# Tuning an antibody against a bacterial ACT domain protein

The target is a bacterial ACT domain-containing protein, or possibly one domain of it. Its binding site lies mostly on strands, where aromatic residues and methionines sit alongside lysines and polar loops.

Target sequence: MAKAKKAKQLFFMIPDKAGLLDTVTAALAAAKVNISAICAYGMNRQATFMMTTSSNAKAKKALAKDKIRAKEYDVIVVEMSNKPGALQKVARRIGEAKINIKYMYGTPGAGKSATCVFSTSNDAKAIRLINK

Starting antibody Fv: VH: EVKLVESGGGLVQPGGSLRLACATSGFDSDVDMISWVRQPPGKALEWLGFILKFEDVITTEYSASVKGRFTISRDNSQSSLYLQMNTLRAEDSATYYCARLEPFSITPVEYWGQGTLVTVSA VL: DIVMTQSPSSLAVSAGEKVTMNCKSSQSVLSSLSGRNLLAWYQQKPGQSPKLLIYWASNRASGVPDRFTGSGSGTDFALTISSVQAEDLAVYYCKQTYGLTTFGGGTKLEIK

All structures and binding effects here are model predictions, and experiments might show something different. Antibody residues are marked HC (heavy chain) or LC (light chain), unmarked residues belong to the target, and numbering is sequential along each chain. Each design is made from and compared with the baseline, the best design so far.

## 1. LC L33Y + LC G99F

LC L33 nestles against L21, A40, Y41, A47 and F49, while LC G99 only grazes N44 and R45. What is the expected effect of these mutations on binding?

They are expected to diminish it. The tyrosine hydrogen-bonds to D16 but leaves Y41 and F49. LC F99 rests on R45, and LC Y98 loses its backbone hydrogen bond to that residue. Either ring may be too bulky for its position.

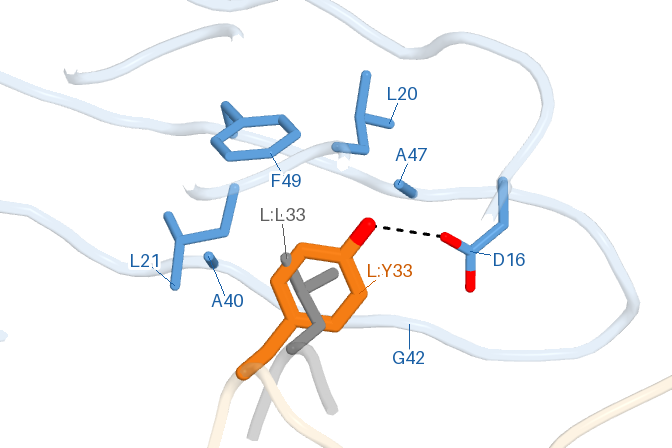
LC L33Y, with the old side chain gray, the new one orange, and target residues including D16, L21 and F49 blue. Here and below, any dashes link polar atoms that lie close in one sampled model; a bond that most other predictions lack is treated as absent in the text.

## 2. HC D30Y + HC F54L

HC D30 forms a salt bridge with K102, and HC F54 sits among F11, M50, Y73 and Y103. Is this pair likely to make the antibody stickier?

No, it is predicted to be far less sticky. HC Y30 touches K102 without the charge pairing, and HC L54 no longer reaches M50 or Y73. Both losses plausibly matter, despite a new hydrogen bond from HC E55 to Y103.

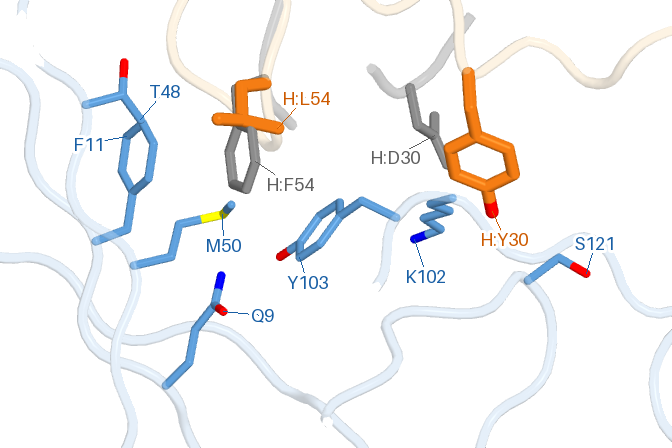
HC D30Y + HC F54L, shown with target F11, M50, K102 and Y103.

## 3. HC F54H + LC L100F

HC F54 contacts F11, M50, Y73 and Y103, and LC L100 leans on R45. Would these mutations disrupt binding?

Yes, predicted binding weakens. Histidine keeps the aromatic neighbors but loses M50, while LC F100 touches both N44 and R45. A smaller, more polar ring probably suits the hydrophobic patch less well, though the LC mutation could contribute.

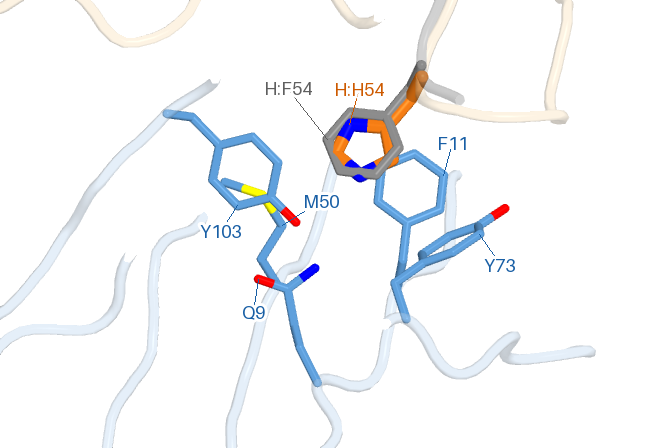
HC F54H beside target F11, M50, Y73 and Y103.

## 4. HC L52Y + LC L100P

HC L52 lies against M13, and LC L100 against R45. Do tyrosine and proline make this a weaker binder?

Yes, the model predicts a weaker binder. Both contacts survive, and HC Y52 adds a hydrogen bond to Y41, so the contacts do not explain the decline.

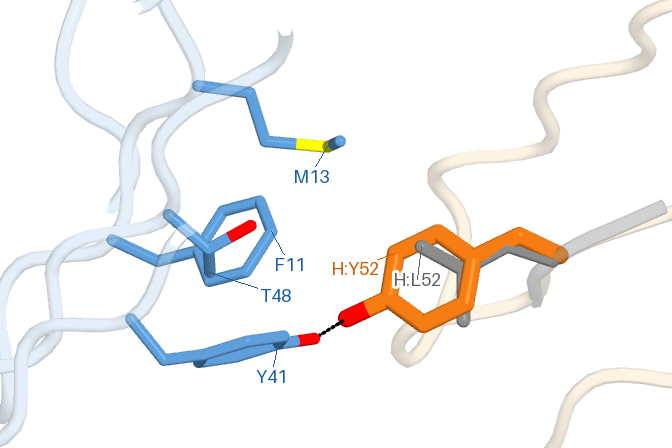
HC L52Y with target F11, M13, Y41 and T48.

## 5. HC D56I + HC V57S + LC G99Y

HC D56 makes a salt bridge with K71 and a hydrogen bond to Y73. HC V57 touches F11 and K71, and LC G99 skims N44 and R45. Is the effect on affinity positive, negative or null?

The predicted effect is strongly negative. The model cannot place this antibody reliably, leaving its contacts unknown. Removing the acid that pairs with K71 is one plausible cause, but any of the mutations could be involved.

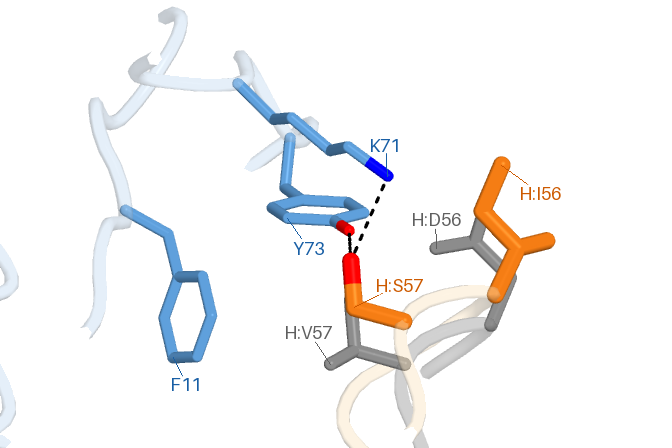
HC D56I + HC V57S, drawn with target F11, K71 and Y73.

## 6. HC S105F + LC S31D

Neither serine keeps a steady contact with the target. What is replacing them expected to do to binding?

It is expected to enhance binding, and this design becomes the baseline. HC F105 settles against C39 and Y41. LC D31 touches Y41 and hydrogen-bonds to the G42 backbone, despite lying near the like-charged D16. Elsewhere, LC S34 reaches Y41, LC Y98 bonds to the N44 backbone, and LC D1 forms a salt bridge with R45. The broader interface probably helps, though neither mutation can be credited alone.

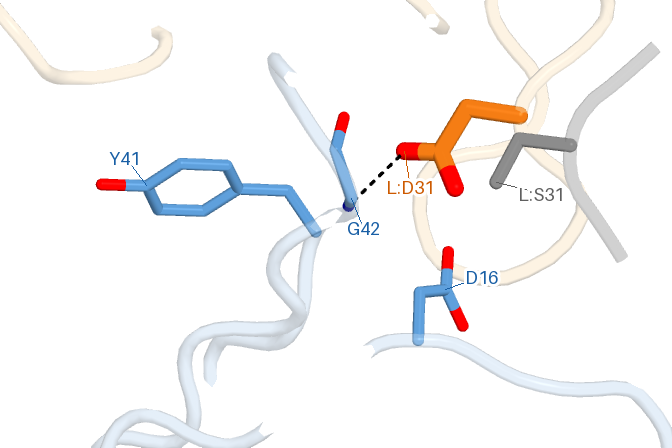
LC S31D beside target D16, Y41 and G42.

## 7. HC F105G + LC S34R + LC Y98L

HC F105 touches C39 and Y41, LC S34 touches Y41, and LC Y98 makes backbone hydrogen bonds with N44 and R45. Is this design likely to be stickier?

No, it is modelled as less sticky. Glycine gives up the ring's contacts, and LC L33 loses A47. LC R34 adds a hydrogen bond to the G42 backbone, while LC L98 keeps the backbone pairing. Lost packing or crowding by the arginine may be responsible.

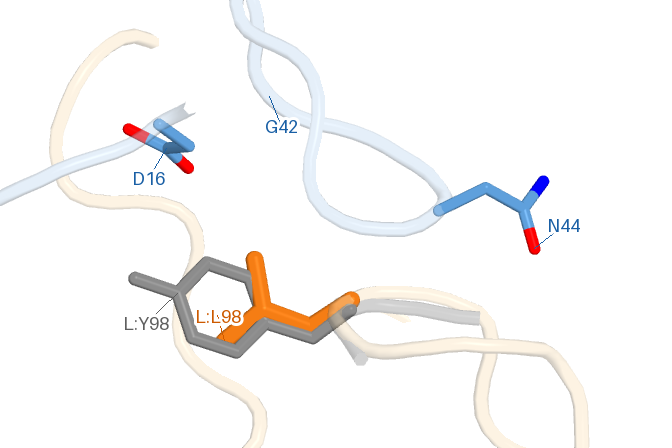
LC Y98L with target D16, G42 and N44.

## 8. HC V57D + HC F105G + LC Y98K

HC V57 rests on F11 and K71, HC F105 on C39 and Y41, and LC Y98 pairs with the N44 and R45 backbone. Would these mutations disrupt binding?

No, predicted binding looks about the same, and the baseline stays. HC D57 keeps F11 and forms a salt bridge with K71. HC G105 merely brushes M104, and LC K98 retains only the R45 bond. The salt bridge may offset the lost ring, or that ring may contribute little.

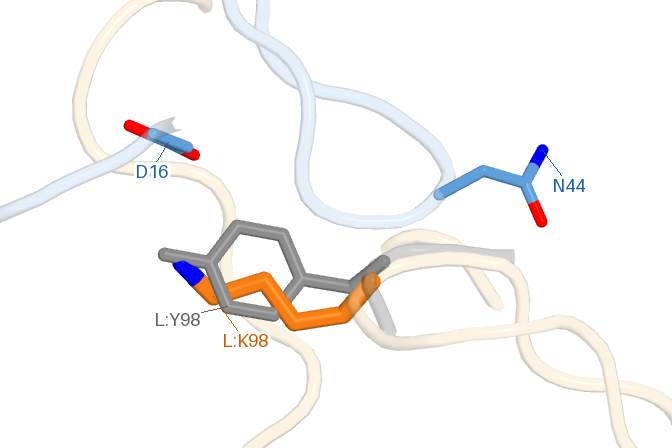
LC Y98K alongside target D16 and N44.

## 9. HC I106P + LC T97S + LC Y98K

HC I106 touches M104. Backbone hydrogen bonds link LC T97 to N44, and LC Y98 to N44 and R45. Do these mutations make a weaker binder?

It is predicted to be roughly equivalent, so they are not carried forward. Proline keeps M104 and serine keeps N44, while lysine trades the N44 bond for a salt bridge with D16. Contacts made through the backbone plausibly leave some freedom in the side chain.

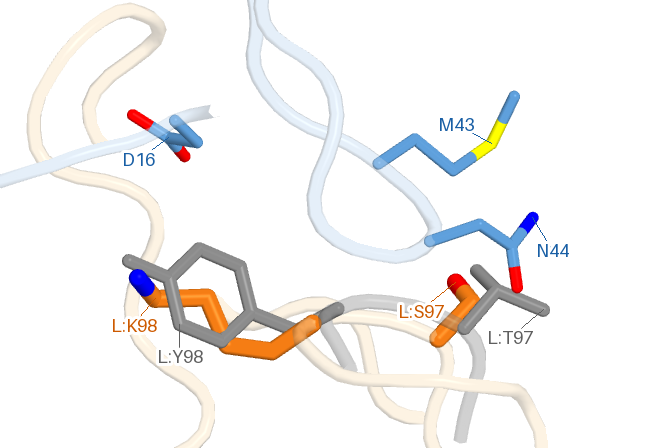
LC T97S + LC Y98K with target D16, M43 and N44.

## 10. HC S29P + HC V57F + HC I106P

HC S29 has no lasting target contact, HC V57 meets F11 and K71, and HC I106 meets M104. Is the effect on affinity positive, negative or null?

The computed effect is positive, and all three mutations enter the baseline. HC F57 extends to M13 while keeping the valine's partners. The prolines leave their own contacts unchanged, but HC F105 gains I101, K102 and Y103. The larger ring may cover more hydrophobic surface, and the prolines may steady their loops.

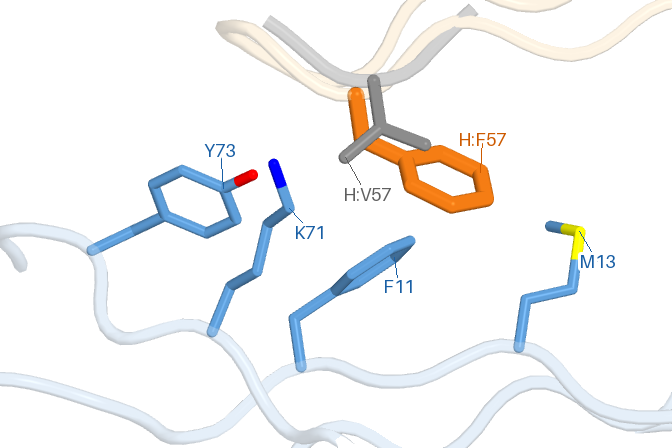
HC V57F among target F11, M13, K71 and Y73.

## 11. HC D56V + HC F57H + LC L100F

HC D56 pairs with K71 and Y73, HC F57 covers F11, M13 and K71, and LC L100 touches R45. What effect on binding is expected?

Binding is expected to diminish greatly. Valine still touches Y73 but forms neither the salt bridge nor the hydrogen bond, and histidine also loses K71. LC F100 adds N44, yet HC E55 loses a salt bridge with K102 and LC L33 leaves A40 and F49. As in design 5, the missing aspartate is a likely contributor.

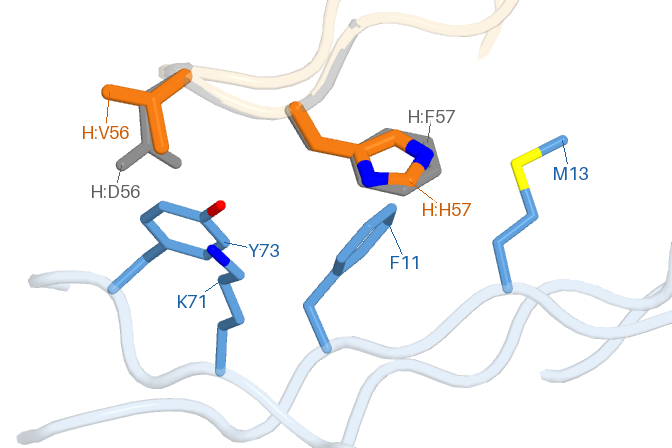
HC D56V + HC F57H with target F11, M13, K71 and Y73.

## 12. HC F57I + LC L33F

HC F57 spans F11, M13 and K71, while LC L33 now contacts A40, Y41, A47 and F49. Are these mutations likely to make the antibody stickier?

No, the prediction is a less sticky antibody. Isoleucine misses M13. LC F33 adds D16, L20 and L21, but neighboring LC S34 loses Y41. The loss of M13, or an awkward fit of the larger LC residue, may outweigh the added contacts.

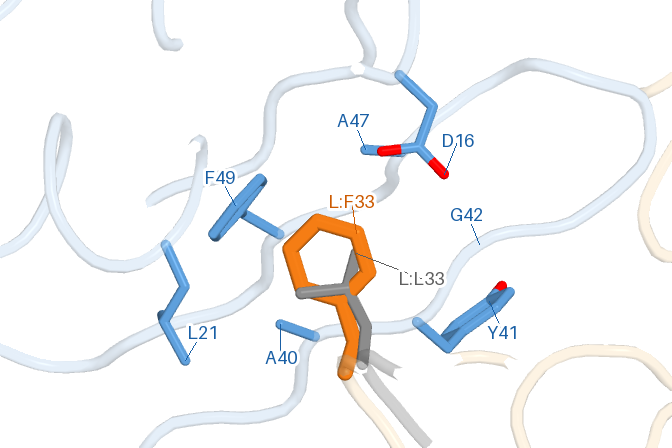
LC L33F amid target L21, A40, Y41, A47 and F49.

## 13. LC D31S + LC Y98R

LC D31 touches Y41 and hydrogen-bonds to G42 near D16, while LC Y98 pairs with the N44 and R45 backbone. Would this pair disrupt binding?

No, modelled binding looks largely undisturbed, and the baseline is kept. Serine scarcely reaches G42, arginine keeps the R45 backbone bond, and LC L33 and LC S34 shed some packing. Relief of repulsion with D16 may balance these losses, and LC D31 appears not to be essential.

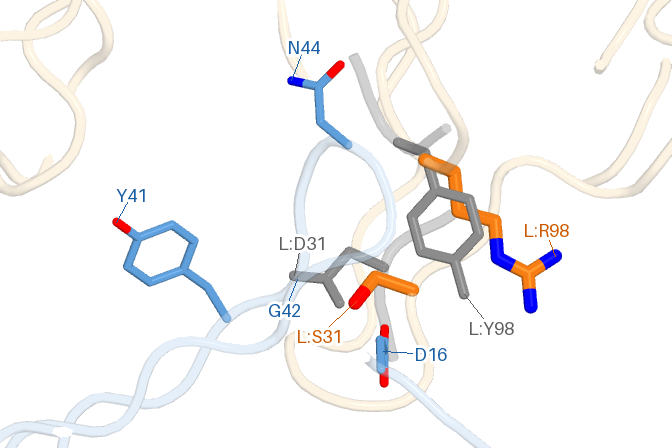
LC D31S + LC Y98R beside target D16, Y41, G42 and N44.

## 14. HC F50S + LC G99Y

HC F50 rests against N44, and LC G99 lightly brushes N44 and R45. Do these mutations make a weaker binder?

Yes, it is predicted to be weaker. Serine loses N44, LC Y99 lies on R45, and HC F105 parts from Y103. The loop around N44 may need the support of HC F50, or LC position 99 may favor glycine's small size and flexibility.

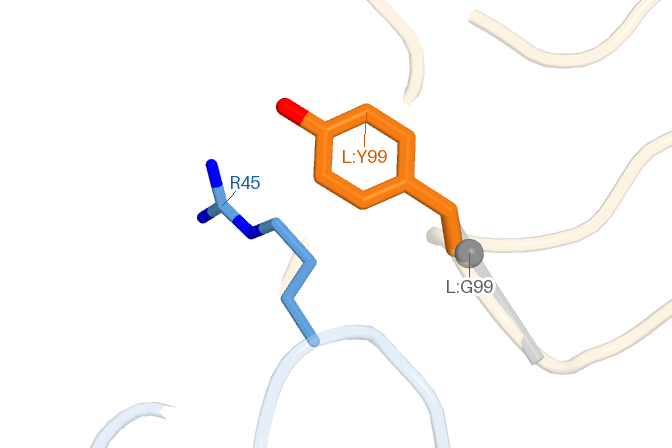
LC G99Y next to target R45.

## 15. HC D56N + LC L33M + LC T97S

HC D56 bonds with K71 and Y73, LC L33 touches A40, Y41, A47 and F49, and LC T97 pairs with the N44 backbone. Is the effect on affinity positive, negative or null?

It is predicted to be sharply negative, and no trustworthy bound arrangement emerges. LC T97S was tolerated in design 9, so suspicion falls on the other two. Asparagine resembles aspartate but cannot form a salt bridge, which suggests that the charge matters, although LC L33M may share the blame.

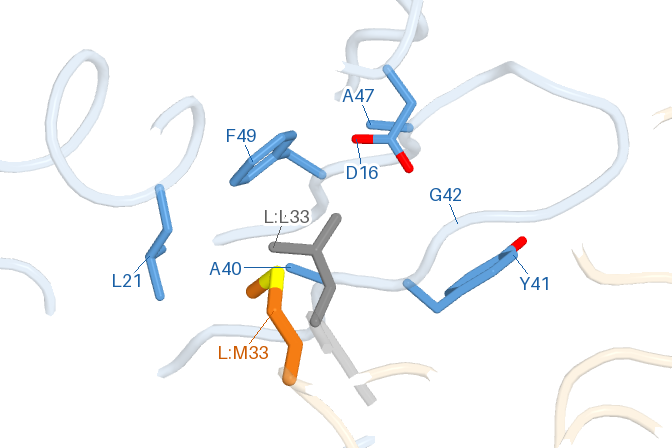
LC L33M laid onto the earlier design's pose, with target L21, A40, Y41, A47 and F49.

## 16. HC E55F + LC Y98K

HC E55 touches Y73 and forms a salt bridge with K102, while LC Y98 bonds to the N44 and R45 backbone. What is the expected effect on binding?

Binding is expected to improve, and both mutations join the baseline. HC F55 lies against Y73, K102 and Y103, and HC D28 picks up a salt bridge with K102. LC K98 keeps the R45 bond, and HC F105 loses I101. Since LC Y98K also appeared in two neutral designs, the new aromatic packing is a plausible cause, though it is never tested alone.

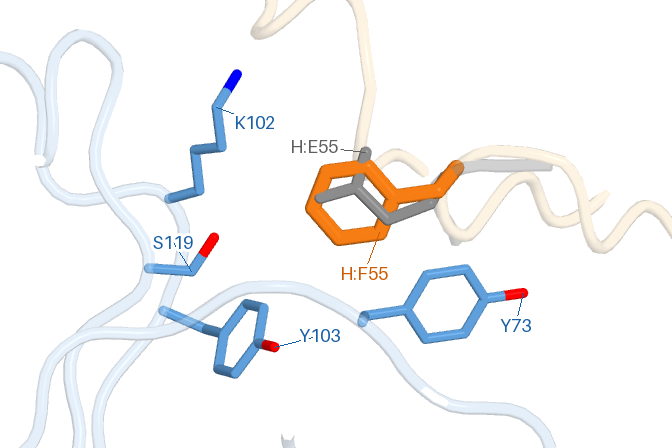
HC E55F with target Y73, K102, Y103 and S119.

## 17. HC D28Y + LC L33R

HC D28 makes a salt bridge with K102, and LC L33 sits against L21, A40, Y41, A47 and F49. Is this design likely to be stickier?

No, it is expected to be less sticky. HC Y28 has no steady hold on the target. LC R33 gains a salt bridge with D16 but gives up A47 and F49. The new charge pair probably cannot repay the lost one and the reduced hydrophobic packing.

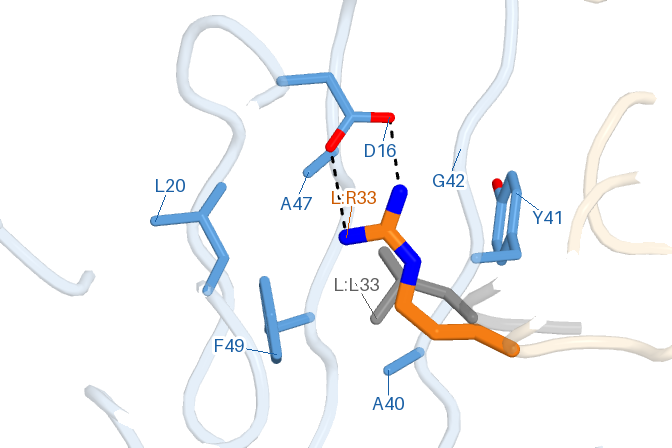
LC L33R beside target D16, A40, Y41, A47 and F49.

## The best design and what the target wants

Design 16 is the best overall, with far better predicted binding than the start. It carries HC S29P + HC E55F + HC V57F + HC S105F + HC I106P + LC S31D + LC Y98K.

Final sequence: VH: EVKLVESGGGLVQPGGSLRLACATSGFDPDVDMISWVRQPPGKALEWLGFILKFFDFITTEYSASVKGRFTISRDNSQSSLYLQMNTLRAEDSATYYCARLEPFFPTPVEYWGQGTLVTVSA VL: DIVMTQSPSSLAVSAGEKVTMNCKSSQSVLDSLSGRNLLAWYQQKPGQSPKLLIYWASNRASGVPDRFTGSGSGTDFALTISSVQAEDLAVYYCKQTKGLTTFGGGTKLEIK

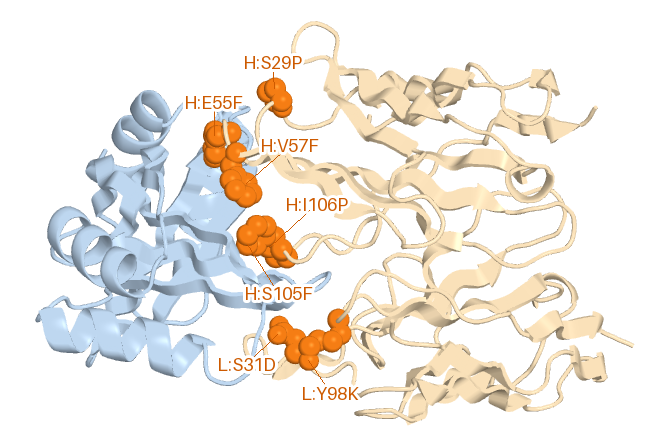
The whole final complex, with the target pale blue, the antibody pale orange, and side chains that differ from the start as orange spheres.

Because every design combines mutations, the preferences of single positions are inferences. The predictions favor an aromatic CDR-H2, with phenylalanines at HC 54, 55 and 57 covering F11, M13, M50, Y73 and Y103. They also favor acids facing the target's lysines: HC D28 and HC D30 at K102, and especially HC D56 at K71. Every design that replaces HC D56 is predicted to bind far worse.

Around Y41, the predictions favor leucine at LC 33, against L21, A40, A47 and F49, with HC F104 and HC F105 supplying rings for Y41 and Y103. The N44 and R45 loop is held by HC F50, LC L100 and hydrogen bonds from LC 97, 98 and 101. LC 98 works mainly through its backbone and accepts tyrosine, lysine or arginine.

The predictions argue against removing those HC aspartates, shrinking HC F50 or HC F54, replacing the leucines at HC 52, LC 33 or LC 100, or putting a ring in place of LC G99. An extra hydrogen bond or salt bridge does not ensure a predicted gain, particularly when hydrophobic packing is lost with it.